User: A single tryptophan sits among the mostly helical residues of a site on this glycosyltransferase from Hyphomicrobiales. The binder is a nanobody, numbered sequentially along its chain.

Target: MPAGKDLKIAMVSRMVWSKGADIAVEAVSIARGRGYDVSLSLYGTPDPSNPRSLSEDTLKNWSKLPGIEWHGSTRDVRQIWAAHDLACLPTRGGEGLPRSILEAGACGRAILTTDVPGCRDLVRDGQEGWLVPPDDAAALADRICALALDRQLVAQAGINARQRITSGFTEAHVMAQMSGIYRSFAMKPA

Starting nanobody: QVQLVESGGGLVQPGGSLRLSCVASGFTSSTYSDNWFRQAPGKEREFVAGVSGIFNRPYYADSVKGRFTVSRDDAKNTVYLQMNSLKPEDTGVYYCKRYIYSRNLSLWGQGTQVTVSS

Backbone model:
Amino acid sequence: MPAGKDLKIAMVSRMVWSKGADIAVEAVSIARGRGYDVSLSLYGTPDPSNPRSLSEDTLKNWSKLPGIEWHGSTRDVRQIWAAHDLACLPTRGGEGLPRSILEAGACGRAILTTDVPGCRDLVRDGQEGWLVPPDDAAALADRICALALDRQLVAQAGINARQRITSGFTEAHVMAQMSGIYRSFAMKPA
Amino acid sequence: QVQLVESGGGLVQPGGSLRLSCVASGFTSSTYSDNWFRQAPGKEREFVAGVSGIFNRPYYADSVKGRFTVSRDDAKNTVYLQMNSLKPEDTGVYYCKRYIYSRNLSLWGQGTQVTVSS
Repeated sequence: MPAGKDLKIAMVSRMVWSKGADIAVEAVSIARGRGYDVSLSLYGTPDPSNPRSLSEDTLKNWSKLPGIEWHGSTRDVRQIWAAHDLACLPTRGGEGLPRSILEAGACGRAILTTDVPGCRDLVRDGQEGWLVPPDDAAALADRICALALDRQLVAQAGINARQRITSGFTEAHVMAQMSGIYRSFAMKPA
Repeated sequence: QVQLVESGGGLVQPGGSLRLSCVASGFTSSTYSDNWFRQAPGKEREFVAGVSGIFNRPYYADSVKGRFTVSRDDAKNTVYLQMNSLKPEDTGVYYCKRYIYSRNLSLWGQGTQVTVSS
């Protein structure tokens, strides 16, 4: 049973495998198949220099599915976040704290991301957003379904995300912390 | 008109097994997913398991992971739910649902009763 007004989700990233657009598309498709009124907008382009880049044909084919739309790139992310309820970045990891979730949070949007280094440094589960396991579209779908039923929870997490980012996060501060963390621990297998 | 018909329900003791079938009596030419839901008396219908038509992968509610297996036989236009290690809380009417992505259309079966009781 759909719970009312649709939950509008956006993902902003390069369209490469490590960022997880395939996971987001699958999760939203699962949620819609279960009867939830949710949608996904993808912003960003393929990276031809990346051997694991998604193709334009793949993105165009996904955009034919109801509730999935690929928009290419944009210069003004504020317009994206004004039009969407929830930022989703189901990244497979590898590069620290993504700019897109910092920007979404600064715009007062809740963050749905994966439990990988960087992402877990910004998002405390249940506070600024939610963490799911990487490569787990079913877990991501479960969270999306739950959020579709509780829009006030999403809005509150967005408020929390903005407060956390504006009170103590800057691009320089985050980069310094991530550099120290990598040097201190070395990249270790989980 | 596509109709979905579930079968294979019944009375079983805790720890037992049942295999549900859902036969589609028509042709679906576009991409779809098949899902199983269940409903206990006085409760809302809840998701159990499904197979994504986009990626052809099964997915499960946490309450049934490791005990239930969903599969499809495209030649017979049938989706199955193998239920092992059944518990009293698995009792309910089980429904199959086919979701046709391009039409945003859900098709439901009539349901089959599963009762887990000693």

How do they meet?

Advisor: The nanobody's CDR2 lies against target Glu26, Ile30 and Leu65, and its CDR3 against Ser29, Arg32, Gly33 and Pro66. Two framework phenylalanines rest on target Arg34. All structures and binding changes here are computed, not measured. Each trial makes one replacement in the parent, the best nanobody so far.

User: Would threonine in place of Tyr101 be preferred over the parent?

Advisor: No, the parent is predicted to bind far better and stays. This CDR3 tyrosine lies against target Ser29 and Pro66, whereas the variant finds no reliable placement. Threonine is probably too short to cover the surface that a ring does.

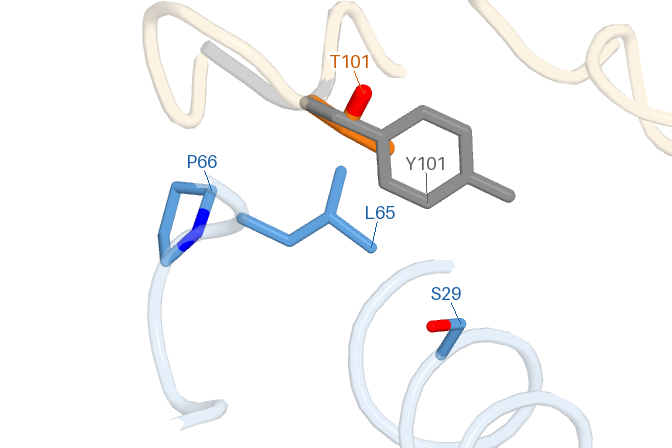
Threonine in place of Tyr101 near target Ser29, Leu65 and Pro66, with the old side chain gray, the new one orange and target residues blue. In every panel, a dashed line is a polar contact in that particular model; a bond that most other predictions lack is treated as absent in the text.

User: Would tyrosine in place of Asn35 disrupt binding?

Advisor: Yes, predicted binding is weaker, so asparagine stays. This CDR1 residue only grazes target Gly33, and with tyrosine the docking becomes uncertain. There may be too little room for a ring so near the helix.

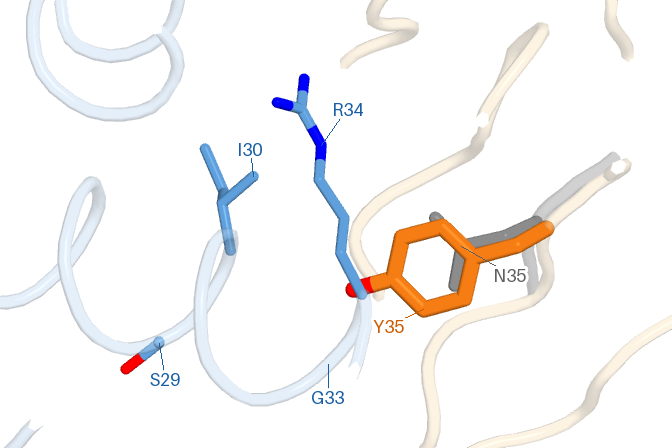
Tyrosine in place of Asn35, with target Ser29, Ile30, Gly33 and Arg34.

User: Is tryptophan in place of Tyr59 likely to gain or lose affinity?

Advisor: It is likely to lose a great deal, and is dropped. Tyr59, in CDR2, rests on target Ile30, while the tryptophan variant has no dependable binding position. Both can cover a hydrophobic side chain, so the fit seems to depend on shape.

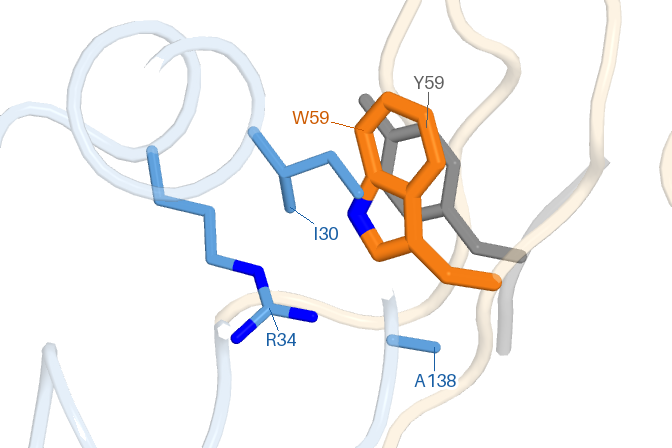
Tryptophan in place of Tyr59, with target Ile30, Arg34 and Ala138.

User: Tell me whether asparagine in place of Gly53 affects binding.

Advisor: It seems to: predicted binding improves greatly, and this becomes the parent. Neither residue at this CDR2 position keeps steady contact with the target, though nanobody Tyr101 gains a hydrogen bond to the backbone of target Ser29. Replacing a flexible glycine may steady the loop, but the contacts do not explain so large a gain.

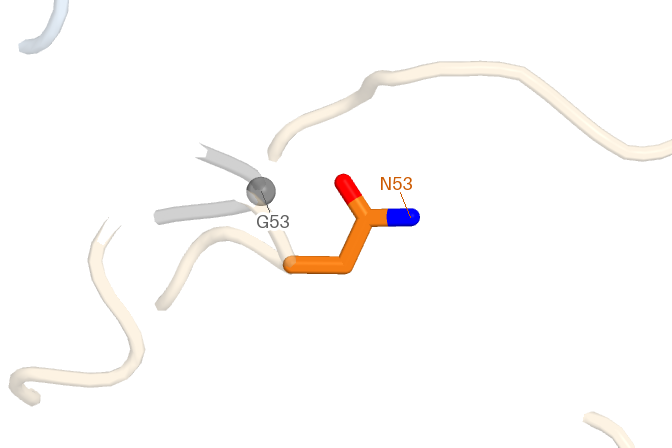
Asparagine in place of Gly53, with no target residue near enough to draw.

User: What is the expected outcome of valine in place of Tyr99?

Advisor: Binding is likely to be severely impaired, so the parent stands. Tyr99 in CDR3 lies across target Arg32 and Gly33, and with valine no trustworthy complex emerges. Glycine leaves the helix surface open to a flat ring, which a short, branched side chain probably cannot imitate.

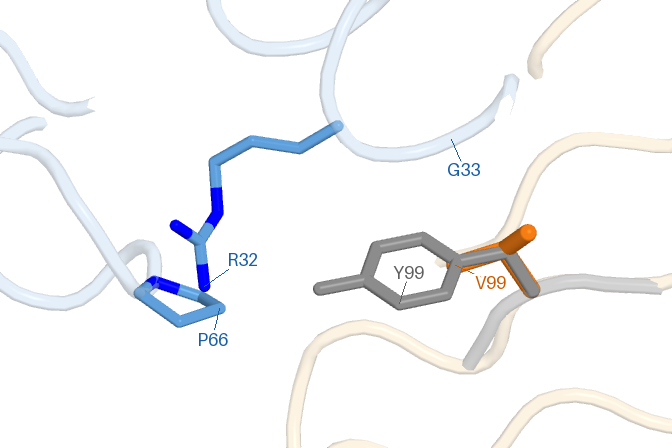
Valine in place of Tyr99, with target Arg32, Gly33 and Pro66.

User: Would asparagine in place of Ser33 be preferred?

Advisor: No, the parent is expected to bind far better and is kept. This CDR1 serine just brushes target Gly33, and the variant cannot be placed with confidence. Such light contact may mark a narrow gap that suits only a small residue.

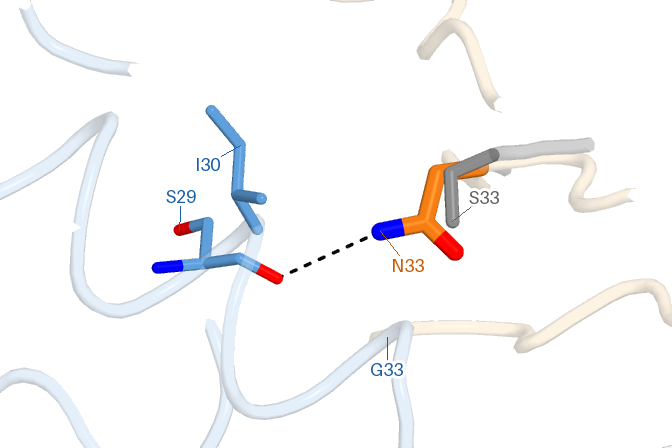
Asparagine in place of Ser33, with target Ser29, Ile30 and Gly33.

User: Would leucine in place of Phe55 disrupt binding?

Advisor: Yes, badly, according to the prediction, so it is set aside. The CDR2 phenylalanine covers target Val25, Glu26 and Ser29, while leucine leaves the docking unresolved. Hydrophobicity alone appears insufficient without the ring's broad face.

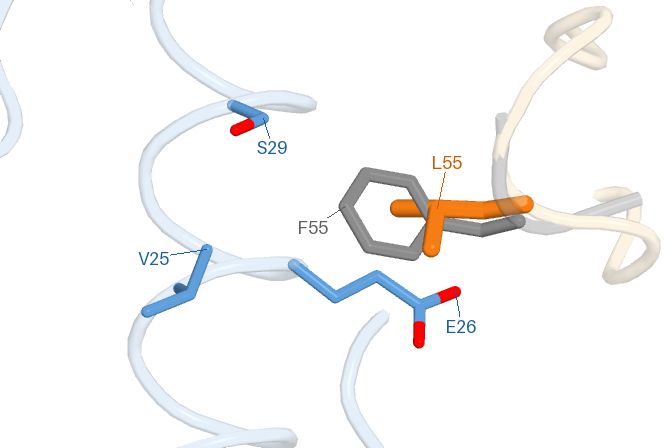
Leucine in place of Phe55, with target Val25, Glu26 and Ser29.

User: Assess whether lysine in place of Phe55 gains or loses affinity.

Advisor: A heavy loss is likely, and phenylalanine stays. Lysine could in principle pair with target Glu26, but the variant has no convincing placement. A flexible, charged chain is probably a poor substitute for a ring spanning three helix residues.

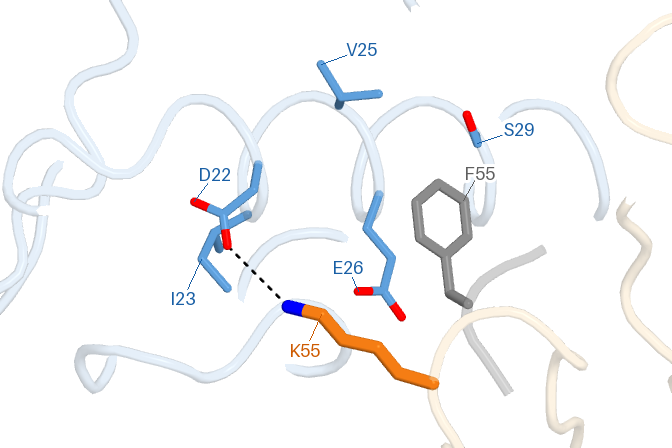
Lysine in place of Phe55, with target Asp22, Val25, Glu26 and Ser29.

User: Does phenylalanine in place of Ile54 affect binding?

Advisor: It seems to: modelled binding improves, and the replacement is carried forward. The CDR2 isoleucine only skims target Leu65, whereas phenylalanine sits against both Leu65 and Trp62, plausibly filling out a hydrophobic patch.

CDR3 adjusts too. Its Tyr99 reaches target Pro66, and its Asn104 hydrogen-bonds to target Arg32. Its Tyr101 gives up target Ser29, including the hydrogen bond, for Leu65.

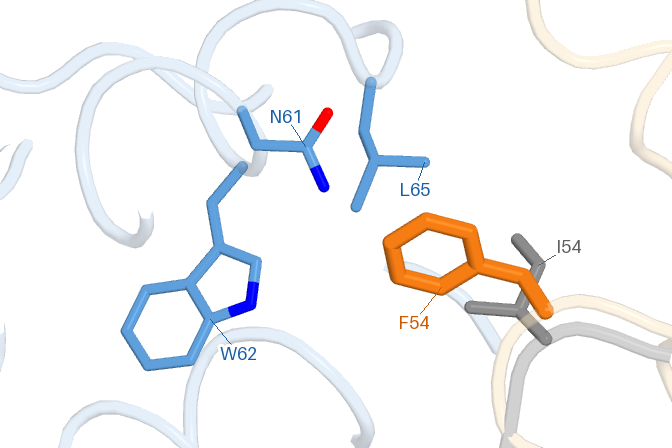
Phenylalanine in place of Ile54, with target Asn61, Trp62 and Leu65.

User: Report the expected outcome of aspartate in place of Asn104.

Advisor: Binding is likely improved, and this is the new parent. The CDR3 hydrogen bond to target Arg32 becomes a salt bridge, while contact with target Pro66 remains. Aspartate has nearly the shape of asparagine, so the added negative charge is the probable cause.

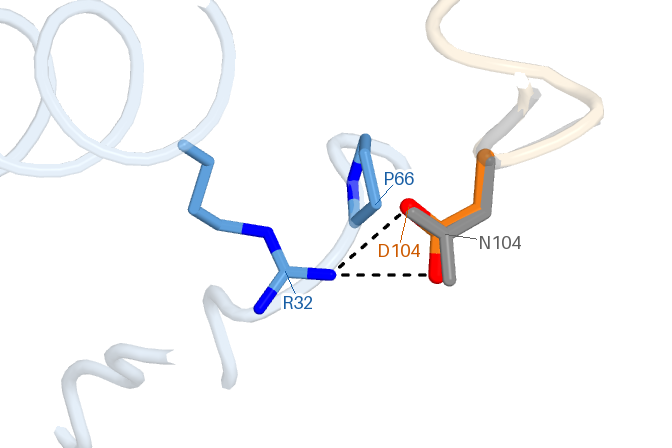
Aspartate in place of Asn104, with target Arg32 and Pro66.

User: Would asparagine in place of Phe54 engage the target better?

Advisor: No, the parent is predicted to bind far better and remains. Asparagine trades the packing on target Trp62 and Leu65 for a hydrogen bond to Glu26, and the nanobody shifts. Its Phe55 leaves target Val25 and Ser29, and its Arg57 loses a salt bridge to Glu26.

Nanobody Lys65 gains a salt bridge to target Asp142, and Tyr101 returns to target Ser29, but these apparently cannot make up for the hydrophobic anchor.

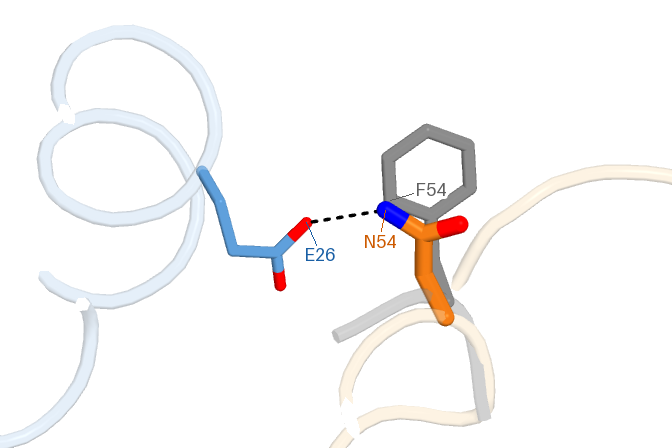
Asparagine in place of Phe54, with target Glu26.

User: Would tyrosine in place of Phe55 disrupt binding?

Advisor: Yes, the computed disruption is large, so phenylalanine is retained. It touches target Val25, Glu26, Ser29 and Leu65, while tyrosine keeps only Glu26. Nanobody Phe54 also comes off target Trp62 and Leu65, and Tyr99 off Pro66, although Lys65 and Tyr101 make the same gains as in the previous trial. The hydroxyl probably does not fit this snug, partly hydrophobic spot.

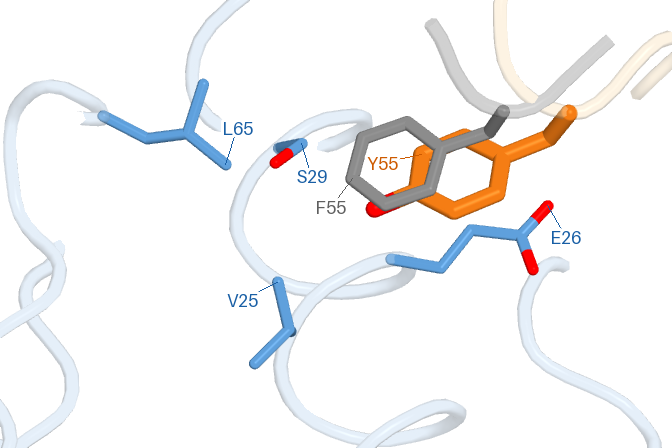
Tyrosine in place of Phe55, with target Val25, Glu26, Ser29 and Leu65.

User: Is phenylalanine in place of Tyr101 likely to gain or lose affinity?

Advisor: Likely neither; predicted affinity holds, and the parent keeps its tyrosine. Both rings lie against target Leu65 and Pro66. Together with the threonine result, this suggests that the ring matters and the hydroxyl is dispensable.

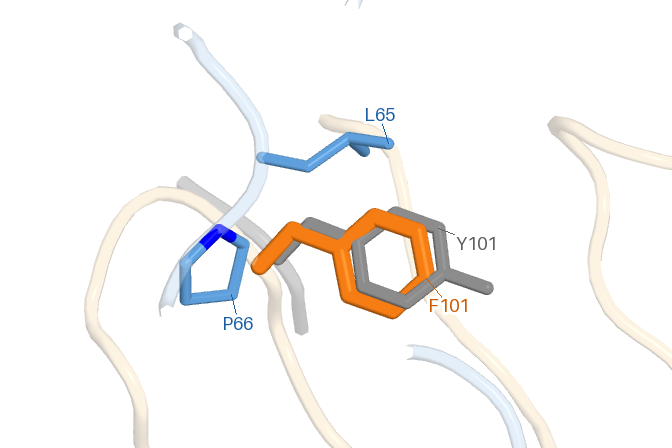
Phenylalanine in place of Tyr101, with target Leu65 and Pro66.

User: Tell me whether asparagine in place of Ser33 affects binding in the current parent.

Advisor: It seems to: predicted binding again weakens sharply, and serine stays. Where serine grazes target Gly33, asparagine now hydrogen-bonds to the backbone of target Ser29. That contact does not explain the loss, though the extra bulk may cost more than the bond returns.

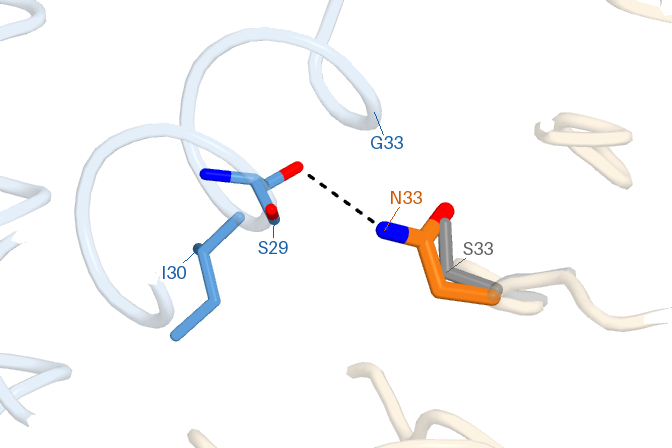
Asparagine in place of Ser33, beside target Ser29, Ile30 and Gly33.

User: What is expected from isoleucine in place of Tyr59?

Advisor: Binding is likely to be much impaired, so the parent is unchanged. The nanobody shifts, and position 59 moves from target Ile30 to Leu97, Pro117 and Asp121. Nanobody Phe54, Phe55 and Tyr99 lose target Trp62, Val25 and Pro66, respectively. With tryptophan also disfavored, tyrosine's particular shape seems to help seat the binder.

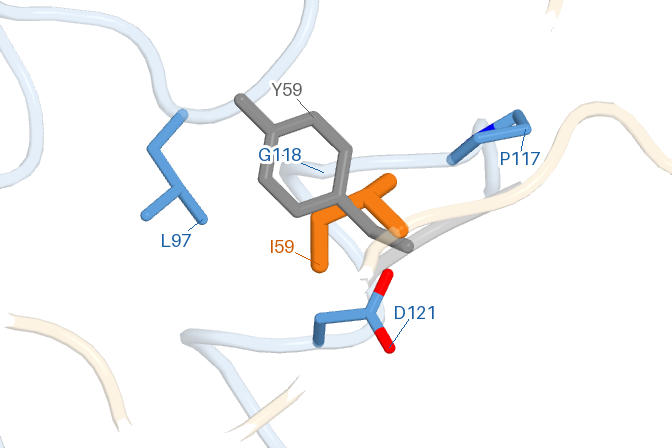
Isoleucine in place of Tyr59, with target Leu97, Pro117 and Asp121.

User: Would lysine in place of Tyr99 be preferred?

Advisor: No, the parent is expected to bind far better and is kept. Tyr99 hydrogen-bonds to target Arg32 and lies over Arg32, Gly33 and Pro66. With lysine the nanobody docks differently, and the new side chain merely brushes target Glu95, Leu97, Pro98 and Arg99. Like valine it lacks the ring, and its charge may also be unwelcome beside Arg32.

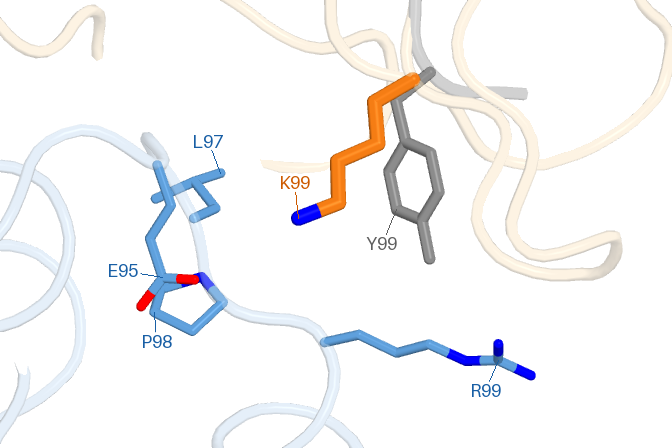
Lysine in place of Tyr99, with target Glu95, Leu97, Pro98 and Arg99.

User: Which design is best overall?

Advisor: The one with asparagine in place of Gly53, phenylalanine in place of Ile54 and aspartate in place of Asn104. It is predicted to bind far better than the start, through a confidently modelled interface.

Final nanobody: QVQLVESGGGLVQPGGSLRLSCVASGFTSSTYSDNWFRQAPGKEREFVAGVSNFFNRPYYADSVKGRFTVSRDDAKNTVYLQMNSLKPEDTGVYYCKRYIYSRDLSLWGQGTQVTVSS

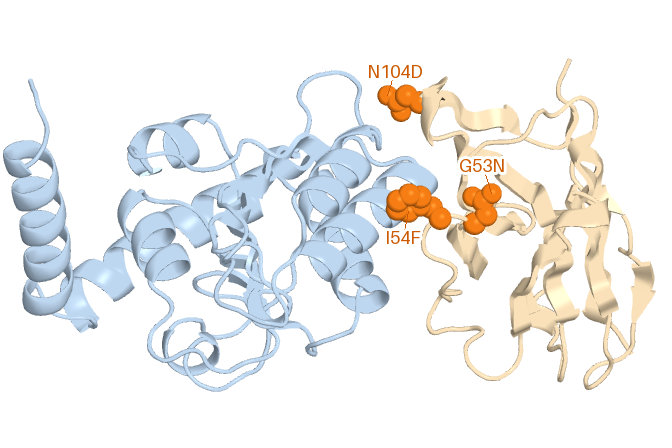
The final complex, with the target pale blue, the nanobody pale orange and the side chains that differ from the start as orange spheres.

User: What does this target want from a binder?

Advisor: The predictions favor aromatic rings fitted to its surface. Nanobody Phe54 covers target Trp62 and Leu65, Phe55 covers Val25, Glu26 and Ser29, and Tyr59 covers Ile30. Nanobody Tyr99 lies over target Arg32 and Gly33, and either tyrosine or phenylalanine at 101 suits Leu65 and Pro66. Framework Phe37 and Phe47 rest on target Arg34, though neither is tested.

Around these, they favor aspartate at 104 to pair with target Arg32, and asparagine over glycine at 53. Nanobody Arg57 pairs with target Glu26, while Asn35 and Lys97 hydrogen-bond to the backbone of target Gly33.

They disfavor extra bulk at nanobody positions 33 and 35, swapping the rings for aliphatic, polar or charged side chains, and even the related aromatics tyrosine at 55 and tryptophan at 59.